# Substitutions in a minibinder against a DUF4138 domain-containing protein

The target is a DUF4138 domain-containing protein from Flavobacteriaceae.

Target sequence: MLKSSFERIKTKRKKGIKIQLQKMVYNTSEVYLVIEIKNRSGIDFEIDYLNVYRTNGNNKRKASYQRLGQEVIYKHKTPETIVNGRSQRFIYVLPKFVLGDNEKLVLELKETNGSRKIIL

Starting binder: DIIEELYKQFESKIEDVIKNLKGLSDTEGAKKLRKKLEEEKKKLKKYRKYSDEDIEKVFRFIFSEFILYISP

Folding the sequences together gives this model.
């Protein structure tokens, strides 16, 4: 039951912000995403949203590119703000999904009242 | 029948997490989480008053805490 996991699945760094999808743990009909955000940007990072999408690839220039939002049914220890110099690990729980061969999981993190947007 | 099976699955999942926690280090976090799990298990046995929604919420909280504890 507790045996499924994948380590350090995806990492993105942009302007002193690091977002990492560290692990996916499946349990019956749900998947638990372990996410970490680290802030070394010099200023606090206030989270506007962190959304989860399924895409048919990472080539946004193709006419067939599509991005489908995924429902987050439970959030555990999700921060509102990540103070400069700090990090936070938290969990997003989603309905179980299976990615097709040409599909990718994408996380989009957006700052409140700012221009910083990080796509993992 | 379906409701009783759900209670059995919830109890089994809690037992699995407790067993795994006992096999890990004796950190303060592990002891605190195990104590919380035993409290929830006692509530399940004594009252049998969890709704389906409450069962899912409690398990998601417990399992999330466990996942964070075992994920370095």
């Amino acid at each position: 039951m507790l045996k499924s996991s994948f380590e350090r699945i995806k990492t993105k760094r942009k302007k002193g912000i690091k977002i990492q999808l560290q692990k996916m743990v499946y349990n019956t009909s749900e998947v638990y995403l372990v996410i970490e955000i680290k802030n070394r940007s010099g200023i606090d990072f206030e989270i506007d949203y962190l959304n989860v999408y399924r895409t048919n690839g990472n080539n946004k220039r193709k006419a067939s590119y599509q991005r489908l939002g995924q429902e987050v049914i439970y959030k555990h220890k999700t921060p509102e703000t990540i103070v400069n110099g700090r990090s936070q690990r938290f969990i997003y729980v989603l309905p179980k999904f299976v990615l097709g061969d040409n599909e990718k999981l994408v996380l989009e993190l957006k700052e409140t009242n700012g221009s910083r947007k990080i796509i993992l | 029948d379906i409701i009783e099976e759900l209670y059995k699955q919830f109890e089994s999942k809690i037992e699995d997490v407790i067993k795994n926690l006992k096999g890990l280090s004796d950190t303060e976090g592990a002891k605190k989480l195990r104590k919380k799990l035993e409290e929830e298990k006692k509530k399940l046995k004594k009252y049998r008053k969890y709704s389906d929604e409450d069962i899912e919420k409690v398990f998601r909280f417990i399992f999330s805490e466990f996942i964070l504890y075992i994920s370095p």

Nothing here is measured: all structures and effects on binding are computed predictions.

## L68D and S71Q

In the starting binder, L68 rests against target R89 and I91, with a backbone hydrogen bond to R89, while S71 grazes target K23, V34 and R89. Should L68D with S71Q be avoided?

Result: Yes, predicted binding drops sharply, and the start remains the running best. No reliable pose emerges, perhaps because aspartate suits the hydrophobic surface of target I91 poorly.

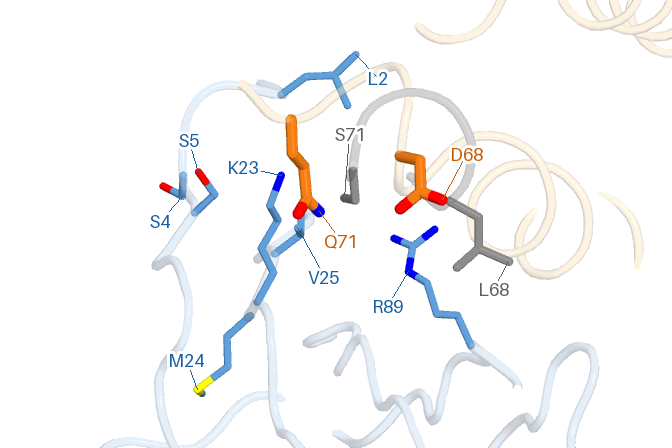
L68D and S71Q laid onto the starting pose near target K23 and R89, with old side chains gray, new ones orange and target residues blue. These views use one predicted model apiece and draw its polar contacts as dashes; some don't hold up in repeat predictions, and the text doesn't count them.

## K13F and V17L

In the binder's first helix, K13 touches target M1 and V17 has no lasting contact. Are K13F and V17L likely to hurt the interaction?

Result: No, it is predicted to stay about the same. F13 still meets target M1 and L17 only brushes target L2, apparently adding little. Neither is kept.

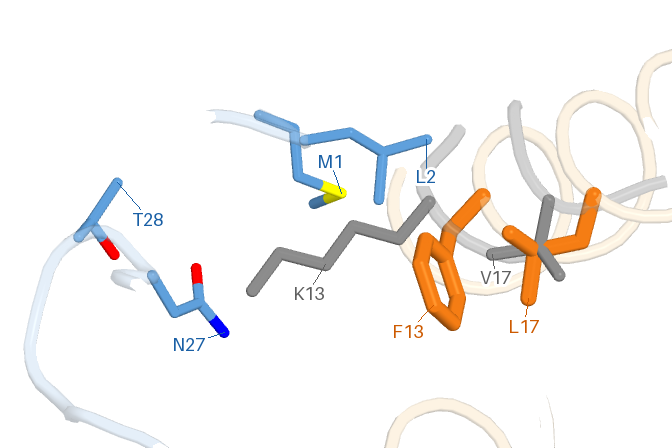
K13F and V17L beside target M1 and L2.

## E11K and F63L

Binder E11 lies off the interface, while F63, in the third helix, presses against target L2, V25, N27 and Y32. If E11K and F63L are introduced, does binding go down?

Result: No, predicted binding rises greatly, and this mutant becomes the running best. K11 stays clear of the target, and L63 keeps only target Y32. The pose shifts, separating binder F59 and F66 from the target and engaging the second helix: D26 forms a salt bridge with target K23, while A30 and R34 hydrogen-bond to target N27. The smaller leucine may permit this, though neither substitution is tested alone.

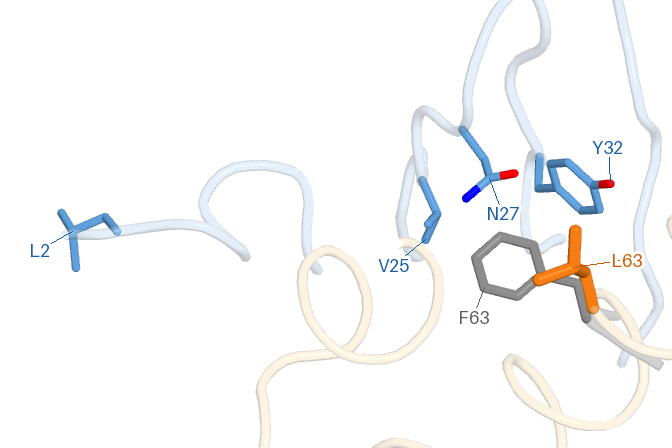
F63L among target L2, V25, N27 and Y32.

## F61M and I67V

Binder F61 leans on target H76, and I67 covers V25, Y32 and I91 on the target's strands. True or false: the F61M, I67V mutant would outperform the running best?

Result: False, the two roughly tie in the prediction, and the running best stands. M61 moves to target Y74, V67 loses target Y32, and hydrogen bonds to target H76 and R89 disappear. Staying hydrophobic may suffice here.

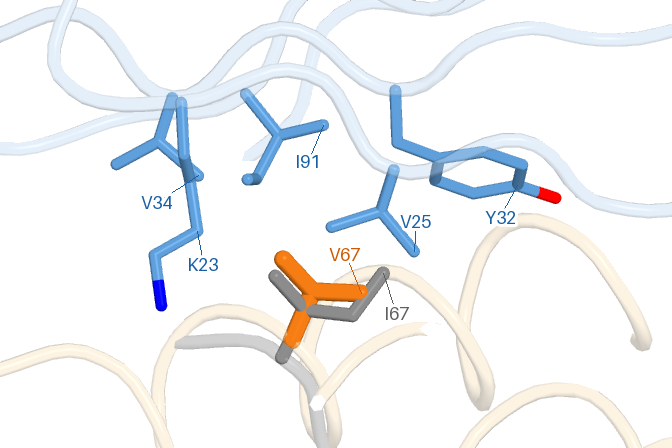
I67V facing target V25, Y32 and I91.

## T27Q and E65D

Binder T27 skims target V25 and Y26, and E65 hydrogen-bonds to target H76. Do T27Q and E65D weaken or strengthen the association?

Result: They weaken the predicted association greatly. Q27 finds no steady partner. D65 keeps its bond and adds a salt bridge to target K77, but binder D26, A30 and R34 lose their bonds to target K23 and N27. The shorter acid may draw the binder out of position.

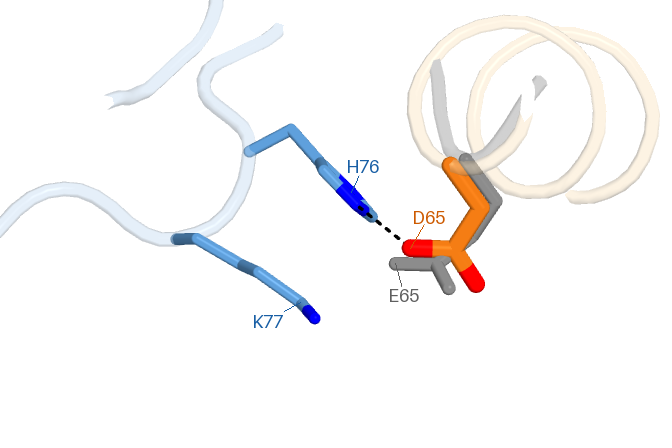
E65D beside target H76 and K77.

## I14V and E65D

Binder I14 sits away from the target, while E65 lies against target H76. Should I14V with E65D be avoided?

Result: Yes, modelled binding falls steeply. V14 makes no contact, and D65 again pairs with target K77 while binder D26 and A30 lose their bonds. The repeated pattern casts suspicion on E65D.

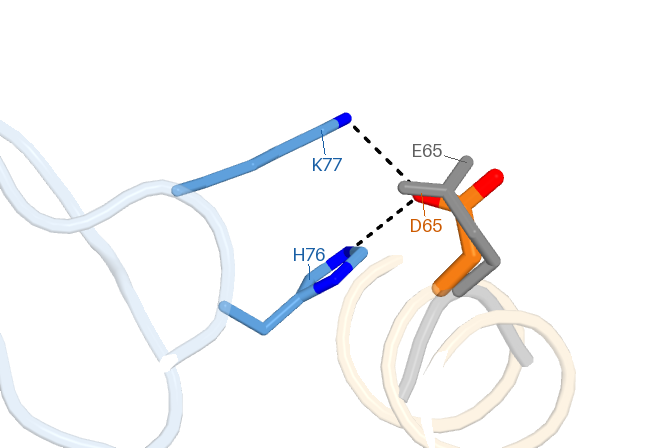
E65D with target H76 and K77.

## A30R, R34L, E65L and I67E

Binder A30 and R34 hydrogen-bond to target N27, E65 bonds to target H76, and I67 covers target V25, Y32 and I91. Are A30R, R34L, E65L and I67E likely to hurt the interaction?

Result: Yes, the predicted harm is severe. The mutant cannot be placed reliably. Burying a charge at binder position 67 and removing polar partners are both plausible causes.

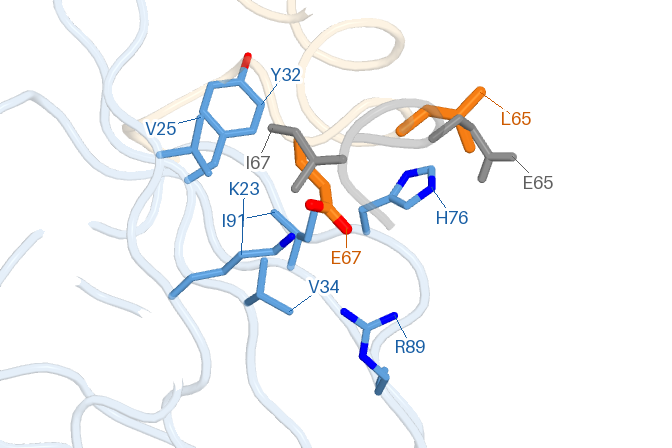
I67E and E65L laid onto the running best's pose near target V25, Y32, H76 and I91.

## Q9E, F61M, S64A and P72Q

Binder Q9 has no target partner, F61 touches target H76, S64 meets target H76 and I91, and P72 makes a backbone hydrogen bond to target K23. With Q9E, F61M, S64A and P72Q, does binding go down?

Result: Yes, computed binding drops a long way. E9 stays free and A64 adds target Y32, but M61 and Q72 make only glancing contacts. Target K23 loses its bonds to binder positions 26 and 72, which may contribute.

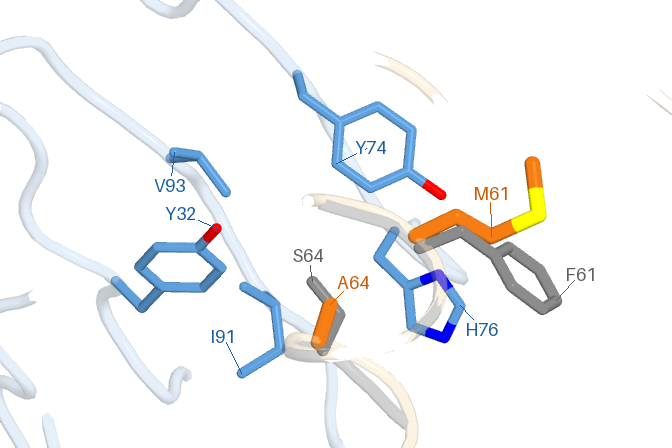
S64A and F61M near target Y32, Y74, H76 and I91.

## R34S, E56R, R60Y and F61Y

Binder R34 contacts target N27 and T28, and F61 touches target H76. Target E30 sits near the like-charged binder E56 and forms a salt bridge with binder R60. True or false: the R34S, E56R, R60Y, F61Y mutant would outperform the running best?

Result: False, it is predicted to underperform. S34 and Y61 keep target N27 and H76 respectively, R56 is unengaged, and Y60 spreads over target E30, I73, Y74 and V93. Losing the salt bridge and binder A30's bond may outweigh the added packing and relieved repulsion.

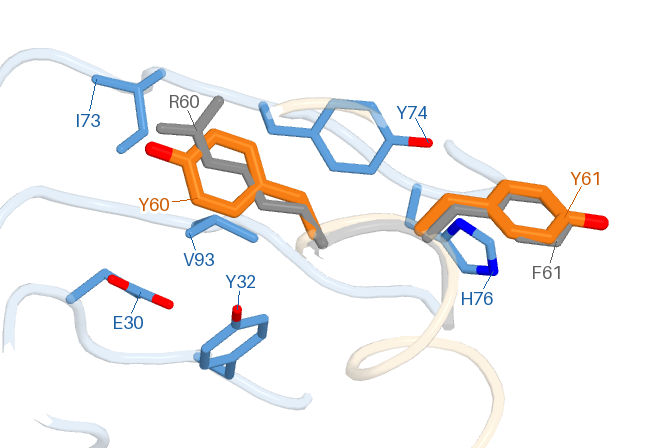
R60Y and F61Y near target E30, Y74 and H76.

## E28R and S64M

Binder E28 has no steady contact, while the small S64 nestles against target H76 and I91. Do E28R and S64M weaken or strengthen the association?

Result: They are predicted to weaken it drastically, leaving no dependable pose. Methionine may be too bulky here, although E28R could also be responsible.

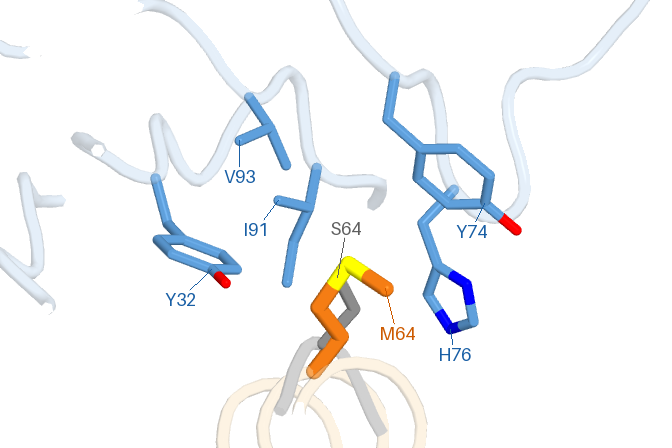
S64M beside target H76 and I91.

## E28R and I67L

Binder E28, in the second helix, is off the interface, and I67 meets target V25, Y32 and I91. Should E28R with I67L be avoided?

Result: Yes, together they greatly reduce predicted binding. R28 has no target partner, and L67 gives up only target I91. The contacts do not explain so large a drop.

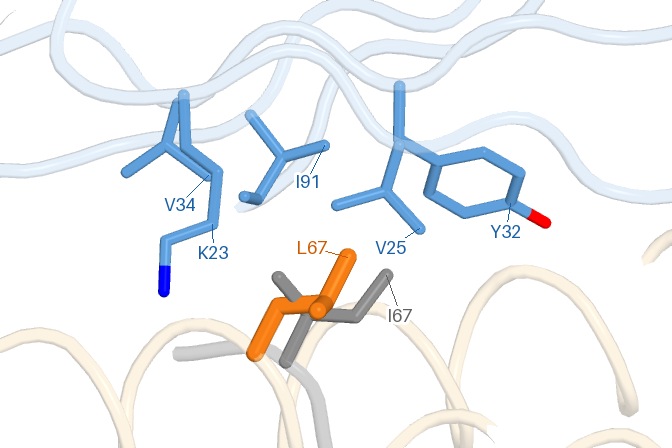
I67L near target V25, Y32 and I91.

## E65D and P72Q

Binder E65 hydrogen-bonds to target H76, and the terminal P72 to target K23. Are E65D and P72Q likely to hurt the interaction?

Result: Yes, it is expected to suffer badly. D65 pairs with target K77, Q72 merely brushes target R89, and binder A30 and R34 lose their bonds to target N27. Once more, the added salt bridge seems to come at the second helix's expense.

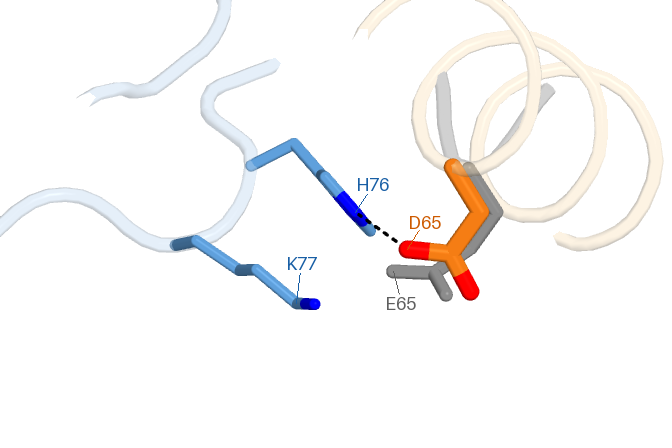
E65D next to target H76 and K77.

## K31N, R60I, L63M and L68Q

Binder K31 grazes target N27, R60 pairs with target E30, L63 touches target Y32, and L68 lies along target R89, F90 and I91. If K31N, R60I, L63M and L68Q go in, does binding go down?

Result: Yes, modelled binding falls sharply. N31 gains a bond to the backbone of target T28, I60 meets target Y74 and V93, M63 keeps target Y32, and Q68 still bonds to target R89. However, the salt bridge, some packing at binder position 68 and the bonds to target N27 vanish, and any of these could matter.

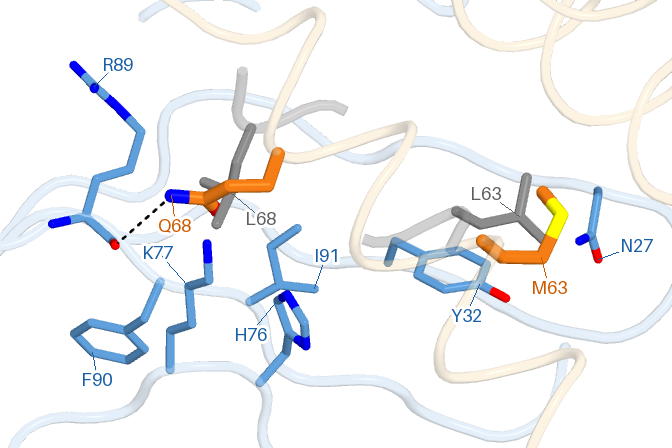
L68Q and L63M near target Y32, R89, F90 and I91.

## I67V and P72Q

Binder I67 rests on target V25, Y32 and I91, and P72 bonds to target K23. True or false: the I67V, P72Q mutant would outperform the running best?

Result: False, it is predicted to fall far short. V67 loses target Y32, and Q72 trades its bond for faint contact with target R89. Since I67V is tolerated alongside F61M, P72Q is the likelier cause, perhaps because rigid proline steadies the chain's end.

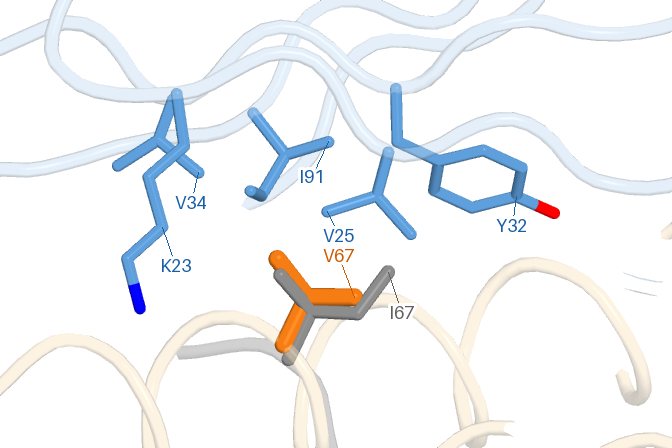
I67V among target K23, V25, Y32 and I91.

## F61I and Y69R

Binder F61 touches target H76, and Y69 just reaches target K77. Do F61I and Y69R weaken or strengthen the association?

Result: Neither, as predicted binding is about level, and the running best stays. I61 shifts to target Y74, and R69 is unengaged. Binder E65 lets go of target H76, suggesting that this contact is dispensable.

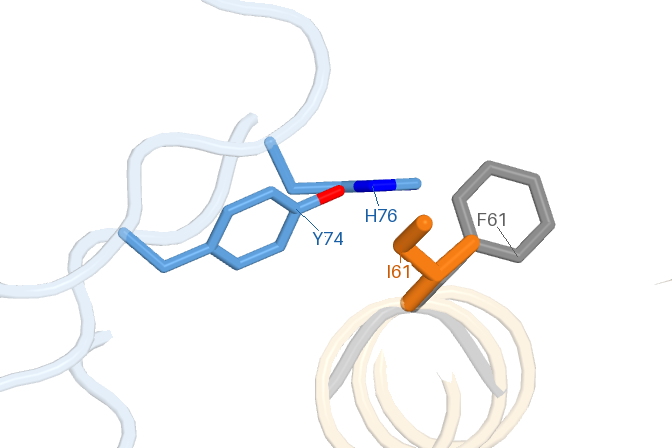
F61I beside target Y74 and H76.

## S25N and D26Y

Binder S25 sits in a loop clear of the target, while D26 touches target V25 and forms a salt bridge with target K23. Should S25N with D26Y be avoided?

Result: Yes, predicted binding drops. N25 adds no contact, and Y26 keeps the packing but cannot pair charges. That probably contributes, along with binder R34 losing its bond to target N27.

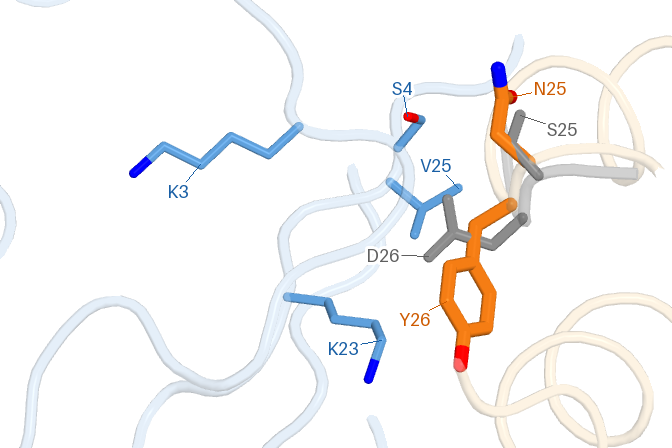
D26Y and S25N near target K23 and V25.

## I14V, T27Q, F61M and I67L

Binder I14 is off the interface, T27 skims target V25 and Y26, F61 touches target H76, and I67 covers target V25, Y32 and I91. Are I14V, T27Q, F61M and I67L likely to hurt the interaction?

Result: No, they are predicted to help, and this mutant becomes the running best. Q27 lies against target Y26 and hydrogen-bonds to its backbone, M61 meets target Y74, and L67 holds target V25 and Y32. V14 makes no contact, and binder E65 loses its hydrogen bond. Glutamine's longer reach may help, though no substitution is isolated. All four appear in much poorer mutants, pointing to their companions there, such as E65D and E28R.

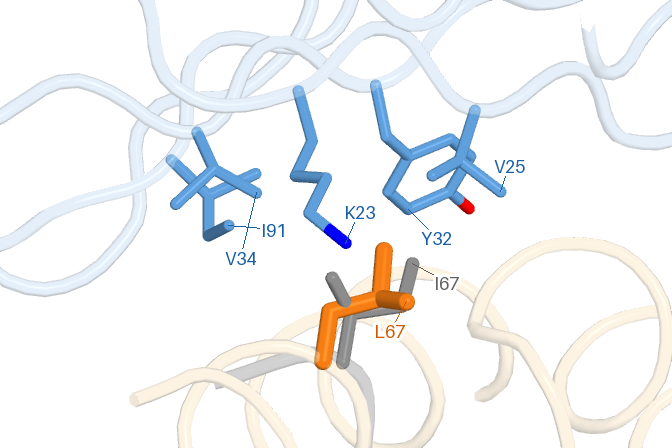
I67L facing target V25, Y32 and I91.

## What this target wants from a binder

The best design overall carries E11K, I14V, T27Q, F61M, F63L and I67L. Its interface is confidently modelled, and its predicted binding ranks far above the start's.

Final binder: DIIEELYKQFKSKVEDVIKNLKGLSDQEGAKKLRKKLEEEKKKLKKYRKYSDEDIEKVFRMILSEFLLYISP

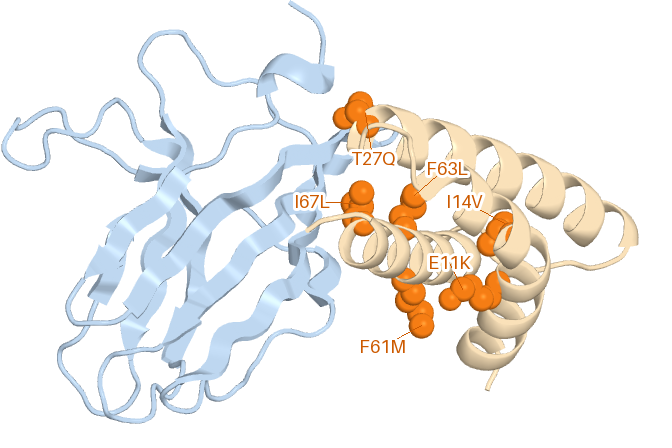
The final complex, with the target pale blue, the binder pale orange and side chains that differ from the start as orange spheres.

On the binder's third helix, the predictions favor aliphatic side chains at 63, 67 and 68, covering target V25, Y32 and I91. They also favor a small S64, and R60 opposite target E30. Binder position 61 accepts several hydrophobic residues. On the second helix they favor polar contacts: D26 with target K23, Q27 with target Y26, and A30's backbone and R34 with target N27.

The predictions argue against E65D, E28R and P72Q, against charge at binder positions 67 and 68, and possibly against bulk at 64. Each of these warnings is inferred from mutants with several substitutions.